# Nanobody binding to an EFTu/EF1A C-terminal domain protein

## The starting design

The starting design was a 126-residue nanobody against a translation elongation factor EFTu/EF1A C-terminal domain-containing protein. All structures and binding effects here were computed rather than measured, and may be mistaken.

Target sequence: MQQGGKKTIPINIKYYVITQPMKGKSGDISSWSLVLNVQRCELLEPDQRVGFGKAYFLVEDAPSFLLKKGFTMNIYEGSKLVGKAEVL

Starting nanobody: QVQLVESGGGLVQAGDSLRLSCAASGRTDSAFAMGWFRQALGKEREFVAVIAWDDGITYYTDSVKGRFTISRDNAKNTVYLQMNSLKPEDTAVYYCARIELAPGRRLNRARDYDYWGQGTQVTVSS

Predicted starting complex, target first:
């Protein structure tokens, strides 16, 4: 799973973010806690970085069934959009 | 410190269209979504539609999919509900509401919403 953006990406530590609203397994529509572990980072453009690593939702109801190759979602720190994640 | 004012309700015939507006004033520093709920006589307030403000992502209750469209105008701090192909069962008081986005806060649950408008009546006759 990858994340893009202009900020420095934390590497080899747990990085806690929340997702855009998505419907969970039970039908609840919510923002979900997502844990990122970015293992490497590359520069794609002069001011755009992409991280590669693993991700998982913190809670069971979260829509893990959506995490298929090609799925994308915006990720946030609090109210701030910090990037987009794509499942590889 | 957010105030919500709905408008656009009224009496219409089945098959007609109606557009509701909800103007918001005030602000918070949190990411948020705006939604519409409705309450028919003798029933509990039910979820109709919601739009996440920053992302524009929308969700609808099944009974209105394809007929209702929620949208927003960022410059006017206003959310809209376009209601097409209205049916008598759409008759209700429609409420605009706002929710702070956070884990555990459910956009399709009325009790999780932070701010509510006064409501506007929509009546659809046969």
């Amino acid at each position: 799973m990858q994340q893009g953006g202009k900020k420095t990406i934390p590497i080899n530590i747990k990085y806690y973010v929340i997702t855009q609203p998505m419907k969970g397994k039970s039908g609840d529509i919510s923002s979900w806690s997502l844990v990122l572990n970015v293992q490497r980072c590359e520069l794609l453009e002069p001011d755009q970085r992409v991280g590669f690593g693993k991700a998982y939702f913190l809670v069971e109801d979260a829509p893990s069934f959506l995490l298929k190759k090609g799925f994308t979602m915006n990720i946030y720190e609090g109210s701030k959009l910090v990037g987009k994640a794509e499942v590889l | 410190q957010v105030q919500l004012v709905e408008s656009g309700g009224g009496l219409v015939q089945a098959g007609d269209s109606l557009r509701l507006s909800c103007a918001a004033s005030g602000r918070t520093d949190s990411a948020f979504a705006m939604g519409w709920f409705r309450q028919a006589l003798g029933k509990e307030r039910e979820f109709v539609a919601v739009i996440a403000w920053d992302d524009g992502i929308t969700y609808y209750t099944d009974s209105v999919k394809g007929r209702f469209t929620i949208s927003r105008d960022n410059a006017k701090n206003t959310v809209y509900l376009q209601m097409n192909s209205l049916k008598p069962e759409d008759t209700a008081v429609y409420y605009c509401a706002r929710i702070e986005l956070a884990p555990g806060r459910r956009l399709n649950r009325a009790r999780d919403y932070d701010y509510w408008g006064q409501g506007t009546q929509v009546t659809v006759s046969s």

Residues are numbered sequentially along each chain, not by an antibody scheme.

The nanobody's CDR3 lay along target residues 27 to 30, with Leu107 pairing its backbone with that of target Ile29. From CDR2, Tyr59 covered target Pro21 to Lys23, and Asp55 hydrogen-bonded to target Asn74 and Tyr76. CDR1 reached target Ser79, and framework Phe47 rested on target Ile29. Each mutant was compared with its parent, the best design at that point.

## CDR3 and the target's 27–31 stretch

The first mutation was leucine 107 to glycine. Besides its backbone pairing, the leucine had packed against target Pro21 and Ile29. The mutant was predicted to lose a great deal of affinity. It could not be placed on the target with confidence. Glycine removes the nonpolar side chain and loosens the backbone, so both the packing and the pairing probably suffered.

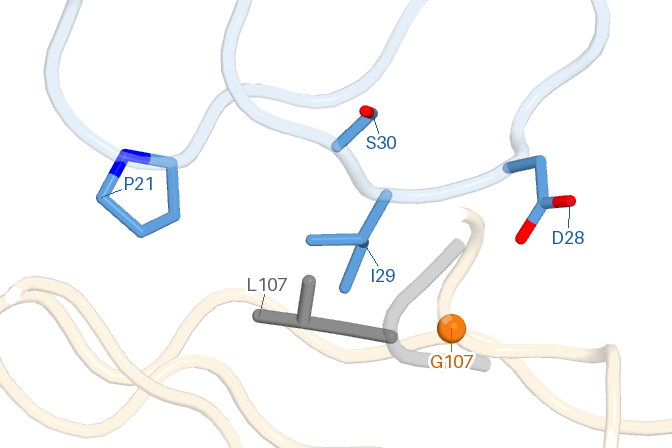
Leucine 107 to glycine near target Pro21, Asp28, Ile29 and Ser30, with the old side chain in gray, the new residue in orange and the target in blue. Here and below, any dashes link polar atoms that lie close in one sampled model; the text follows the consensus of the predictions, so the two can differ.

The same position, against target Pro21 and Ile29, was then changed from leucine 107 to phenylalanine. The model expected binding to hold. The ring kept leucine's contacts and extended to target Ser30 and Ser31. CDR1 gained hydrogen bonds to target Ser79, while binder Asp55 lost its bond to target Tyr76 and Asn108 its bond to target Gly27. There was evidently room for a ring, but gains and losses may have canceled.

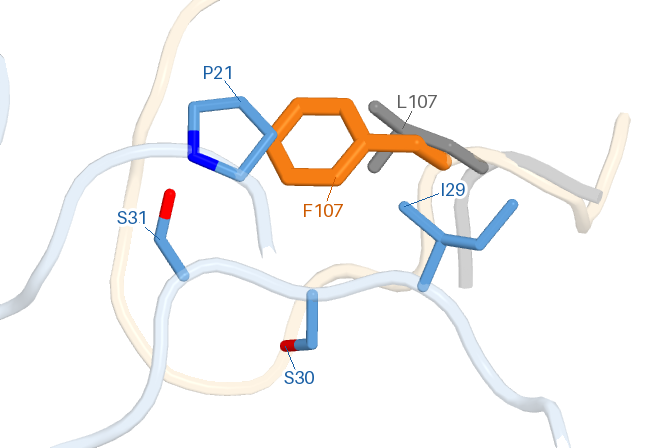
Leucine 107 to phenylalanine, with target Pro21, Ile29, Ser30 and Ser31.

Alanine 102 to isoleucine enlarged a residue that only grazed target Ser30 and Ser31. In the prediction, this mutant performed worse than the parent. Isoleucine came no closer to engaging the serines, and the contacts did not explain the loss. A bulky, branched side chain may have disturbed the shape of the loop.

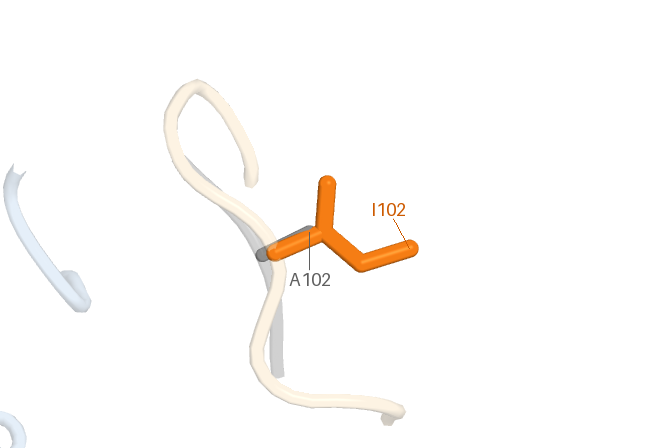
Alanine 102 to isoleucine, with no target residue near enough to draw.

Asparagine 108 to tyrosine replaced a residue that hydrogen-bonded to the backbone of target Gly27 and Ile29 and also packed on Ile29. The modelled binder held the target more loosely than the parent did. Tyrosine lay against target Asp28 and bonded to it instead, and binder Phe47 came away from target Ile29. A compact amide probably suited this exposed backbone better than a long ring could.

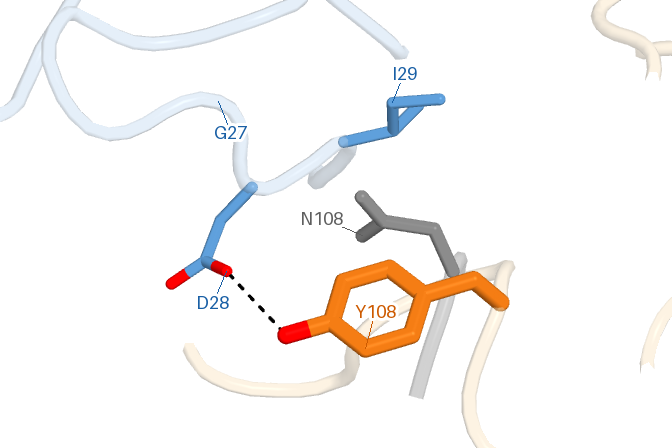
Asparagine 108 to tyrosine, with target Gly27, Asp28 and Ile29.

Glycine 104 to serine added a side chain where the loop just brushed target Ser30 and Ser31. The mutant kept its predicted affinity. Serine made no lasting contact, although binder Pro103 gained a backbone hydrogen bond to target Ser30 and Arg106 formed a salt bridge with target Asp28. The loop seemed to accept a small side chain without profiting from it.

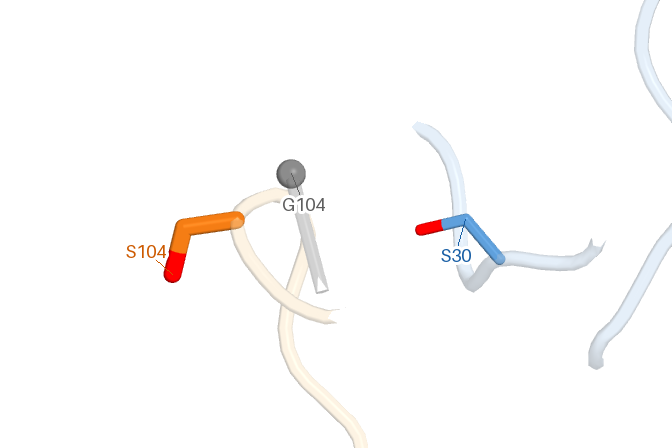
Glycine 104 to serine, with target Ser30.

Next came arginine 106 to leucine, at a position resting on target Asp28. Binding was expected to stay level. Leucine rested on Asp28 too, and contacts elsewhere shifted in both directions. Removing a positive charge beside an aspartate might look costly, but this parent had no salt bridge there to lose.

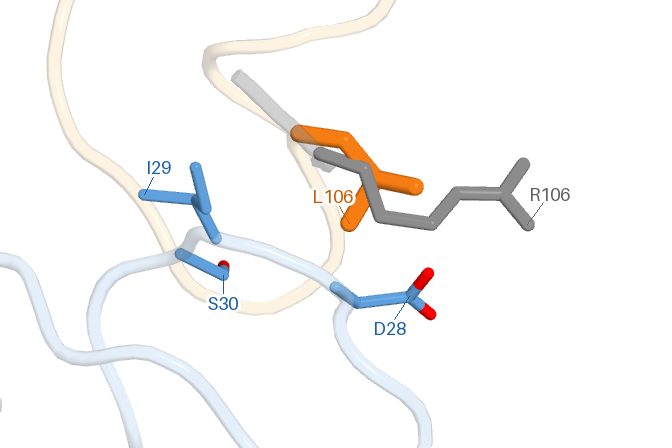
Arginine 106 to leucine, with target Asp28, Ile29 and Ser30.

Proline 103 to arginine altered the residue packed on target Ile18. The mutant was computed to perform on par with the parent. Arginine only skimmed target Ile18 and Ser33, while CDR1 gained hydrogen bonds to target Ser79. Either the proline contact was worth little or the changes elsewhere made up for it.

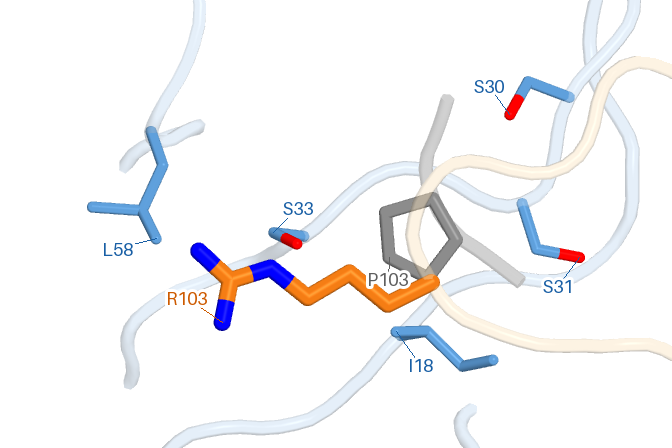
Proline 103 to arginine, with target Ile18, Ser30, Ser31, Ser33 and Leu58.

## CDR2 and CDR3 around target Pro21 and Ile29

Tyrosine 59 to asparagine changed a residue that hydrogen-bonded to the backbone of target Pro21 and packed against Pro21, Met22, Lys23 and Ile29. The binder was predicted to grip the target far more loosely than the parent did. No reliable binding arrangement emerged. Asparagine can form hydrogen bonds, but it was probably too short to reach the same backbone and too polar to cover the surface beneath the ring.

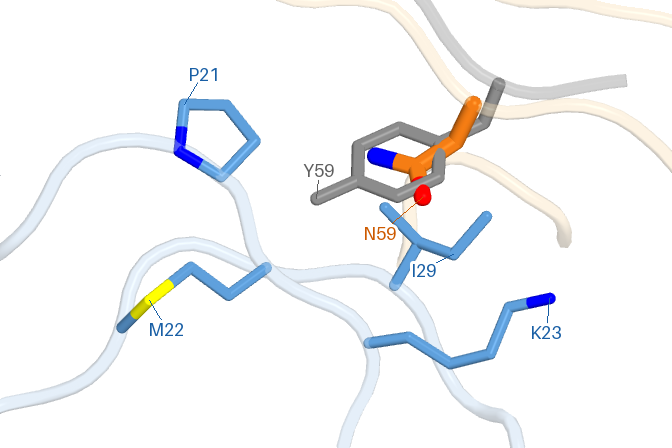
Tyrosine 59 to asparagine, with target Pro21, Met22, Lys23 and Ile29.

Arginine 106 to serine put a small polar residue at the contact with target Asp28. Predicted affinity was essentially unchanged. Serine still touched Asp28. Binder Tyr59 lost contact with target Met22, and framework Lys65 no longer sat near the like charge of target Lys23. With arginine, leucine and serine all comparable, this side chain appeared to matter little.

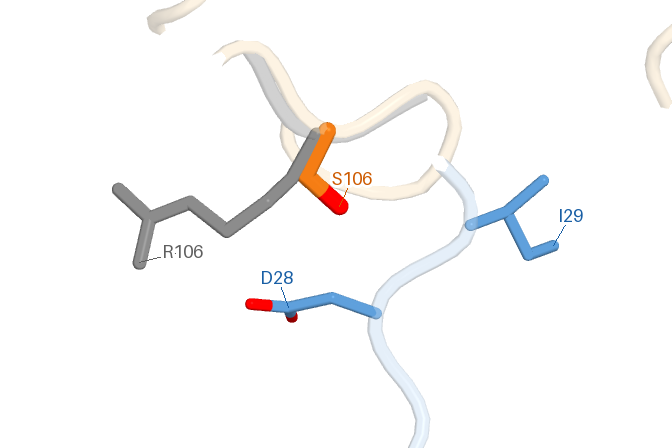
Arginine 106 to serine, with target Asp28 and Ile29.

Leucine 107 to tyrosine returned to the residue that packed on target Pro21 and Ile29 and paired with the Ile29 backbone. The model expected binding to rise, and the mutant became the parent. Tyrosine made the same contacts as phenylalanine had, with the same shifts elsewhere, and added a hydrogen bond to target Ser31. Since the two residues differ only by a hydroxyl, that bond was the likely source of the gain.

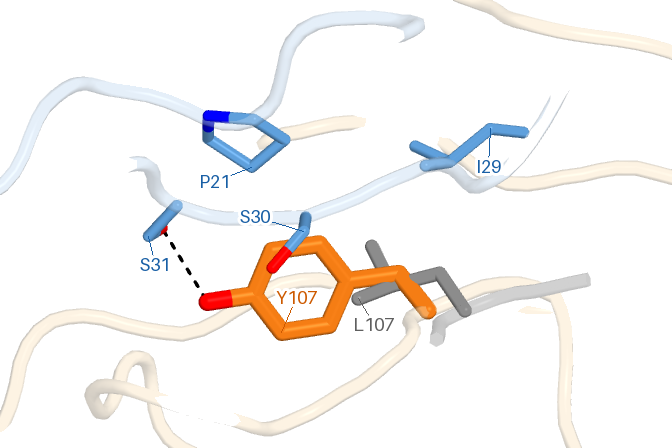
Leucine 107 to tyrosine, with target Pro21, Ile29, Ser30 and Ser31.

In the Tyr107 parent, isoleucine 57 to valine trimmed a side chain that made only glancing contact with target Pro21. The mutant's predicted performance matched the parent's. Valine lightly brushed target Gln20 and Pro21, so the missing carbon had probably contributed little.

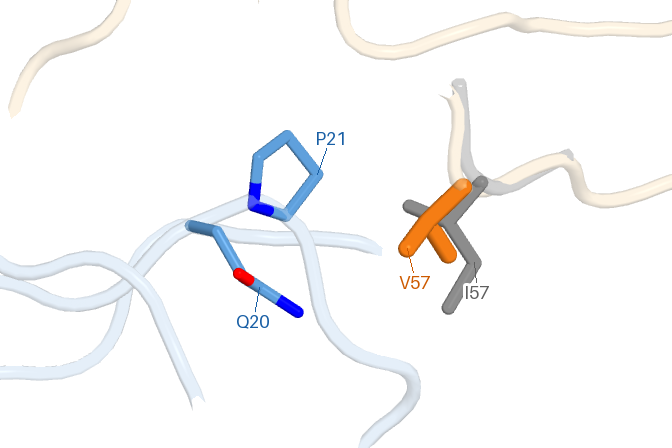
Isoleucine 57 to valine, with target Gln20 and Pro21.

Tyrosine 59 to methionine put a flexible, nonpolar chain in place of the ring that spanned target Pro21 to Lys23 and Ile29. The modelled hold on the target was much weaker than the parent's. Methionine still packed on Pro21, Met22 and Ile29, but lost both the Lys23 contact and the hydrogen bond to the Pro21 backbone. Nonpolar packing alone was apparently not enough.

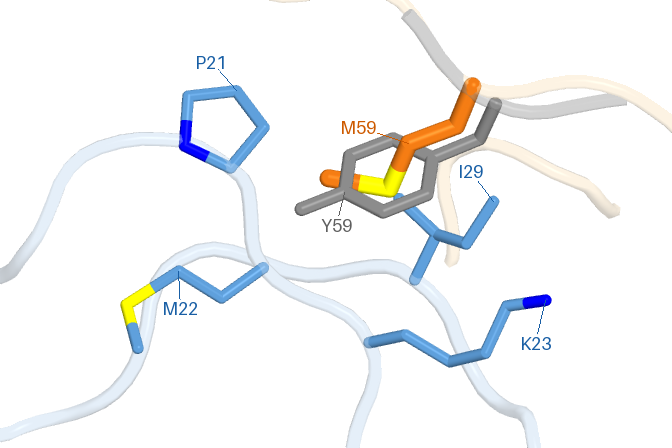
Tyrosine 59 to methionine, with target Pro21, Met22, Lys23 and Ile29.

## The flanks at target Tyr76 and Asp28

Aspartate 55 to phenylalanine changed a residue that, in this parent, lay against target Gln20 and no longer had its original hydrogen bonds. The mutant gained predicted affinity and was carried forward as the parent. The ring packed on target Asn74 and Leu81. Binder Ile57 regained contact with target Gln20, and Asn108 exchanged its packing on target Ile29 for a hydrogen bond to Asp28. Replacing a charge that had no partner with a ring able to cover a leucine plausibly accounted for the improvement.

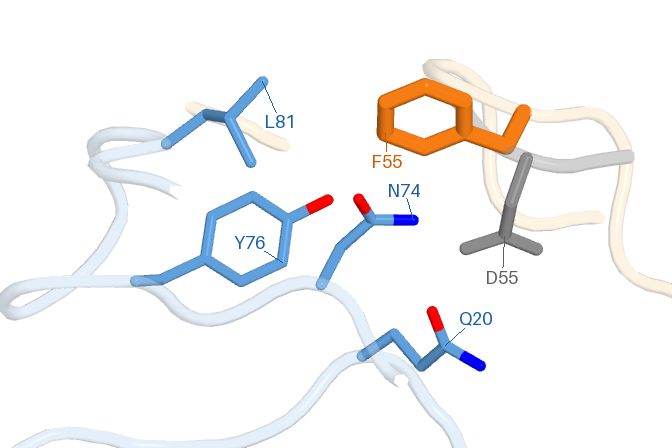
Aspartate 55 to phenylalanine, with target Gln20, Asn74, Tyr76 and Leu81.

Arginine 106 to leucine was tried again in the parent carrying Phe55 and Tyr107. Here the arginine formed a salt bridge with target Asp28, hydrogen-bonded to target Ser30 and packed on Asp28 and Trp32. Binding was expected to remain about the same. Leucine kept only the packing on Asp28, while binder Asn108 settled back on target Ile29. Polar contacts at the edge of an interface compete with water, which may be why these were so easily given up.

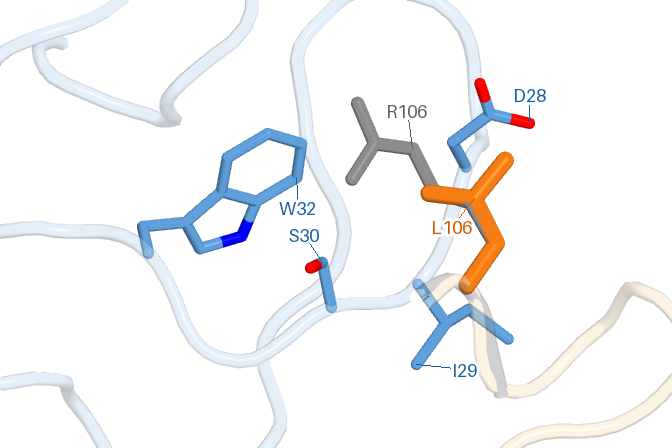
Arginine 106 to leucine, with target Asp28, Ile29, Ser30 and Trp32.

In CDR1, alanine 31 to valine enlarged a residue that packed on target Tyr76 and Ser79 and shared a backbone hydrogen bond with Ser79. By prediction, the mutant fared worse than the parent. Valine kept only the packing on Ser79. Binder Ser30 and Asp54 lost their hydrogen bonds to target Ser79 and Tyr76, respectively, and Phe55 slid from target Leu81 toward Gln20, Pro21 and Tyr76. The branched side chain probably did not fit, displacing its neighbors.

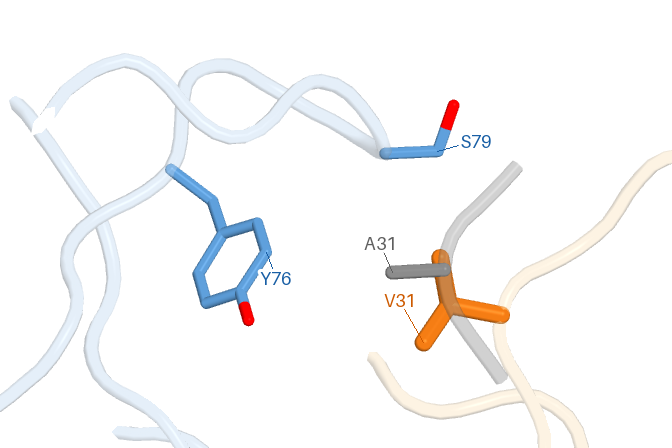
Alanine 31 to valine, with target Tyr76 and Ser79.

Next door, serine 30 to arginine replaced a binder residue that hydrogen-bonded to target Ser79. The computed hold on the target was about as tight as the parent's. Arginine lay against Ser79 without bonding to it, which suggested that the bond was dispensable or that packing compensated.

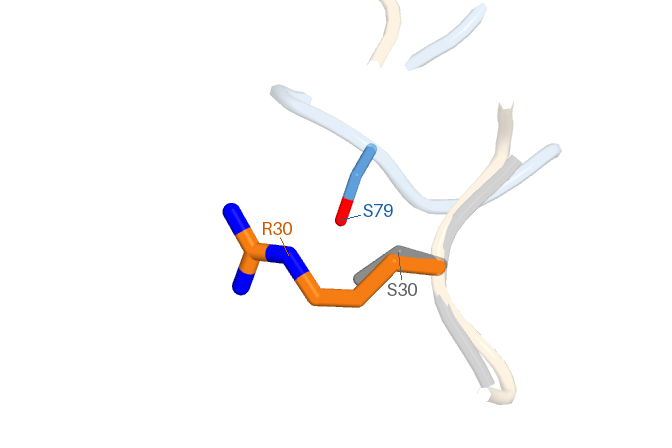
Binder serine 30 to arginine, with target Ser79.

## The surface around target Pro21

Tyrosine 59 to isoleucine placed a branched, nonpolar residue where the ring had bonded to the target Pro21 backbone and covered Pro21 to Lys23 and Ile29. The mutant suffered a large predicted loss of affinity. Like methionine, isoleucine kept the packing on Pro21, Met22 and Ile29 but lacked the hydrogen bond and the Lys23 contact. Binder Ser30 and Asp54 also lost their bonds to the target. The site seemed to need tyrosine's combination of reach, flat surface and hydroxyl, although these mutants did not separate those features.

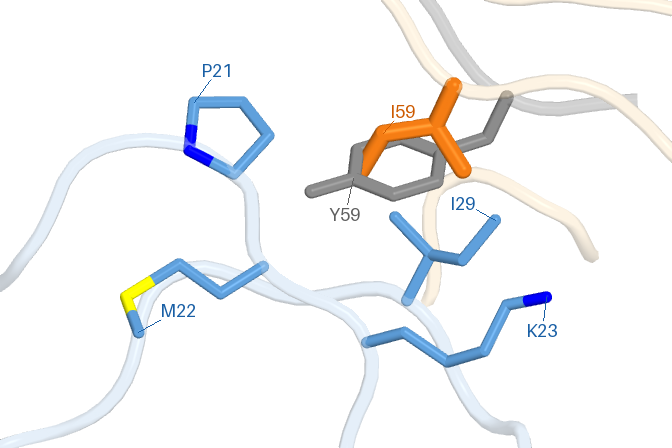
Tyrosine 59 to isoleucine, with target Pro21, Met22, Lys23 and Ile29.

Leucine 101 to phenylalanine changed a CDR3 residue packed on target Pro21 and Tyr76. The model expected stronger binding, and the mutation was kept. Phenylalanine retained both contacts and reached target Ser79, with no changes elsewhere. Aromatic rings pack well against proline and tyrosine, and this one probably filled the space more completely.

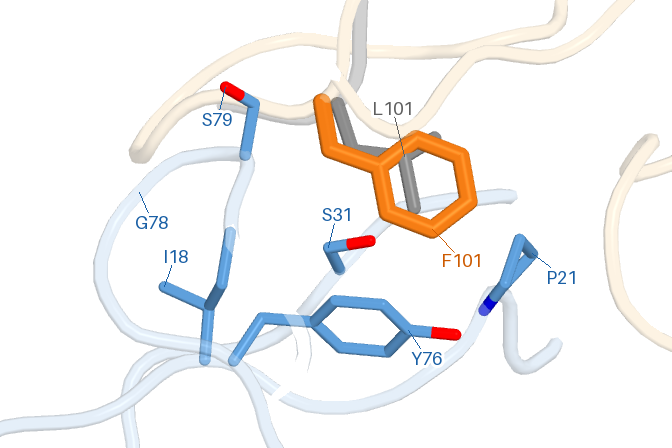
Leucine 101 to phenylalanine, with target Ile18, Pro21, Ser31, Tyr76, Gly78 and Ser79.

## The final design

The best design combined leucine 107 to tyrosine, aspartate 55 to phenylalanine and leucine 101 to phenylalanine. It was predicted to bind far better than the starting nanobody, and its interface was modelled with confidence.

Final nanobody: QVQLVESGGGLVQAGDSLRLSCAASGRTDSAFAMGWFRQALGKEREFVAVIAWDFGITYYTDSVKGRFTISRDNAKNTVYLQMNSLKPEDTAVYYCARIEFAPGRRYNRARDYDYWGQGTQVTVSS

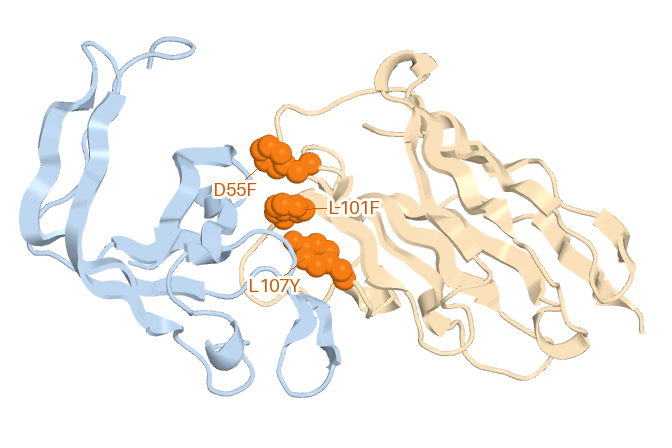
The final complex, with the target in pale blue, the binder in pale orange and the mutated side chains as orange spheres.

## What the target wants

The predictions favored aromatic side chains around target Pro21 and Ile29, with binder positions 59 and 107 carrying the interface. Tyrosine did best at both, bonding to the target Pro21 backbone from 59 and to target Ser31 from 107. Phenylalanine was favored at 101, against target Pro21, Tyr76 and Ser79, and at 55, against target Asn74 and Leu81.

Where the binder approached the target backbone, compact residues were preferred: alanine at 31 and asparagine at 108. Binder positions 30, 57, 103, 104 and 106 tolerated the changes tried, and even the salt bridge to target Asp28 brought no clear predicted benefit. The changes to avoid were replacing Tyr59, stripping the side chain from 107, and adding bulk at 31, 102 or 108.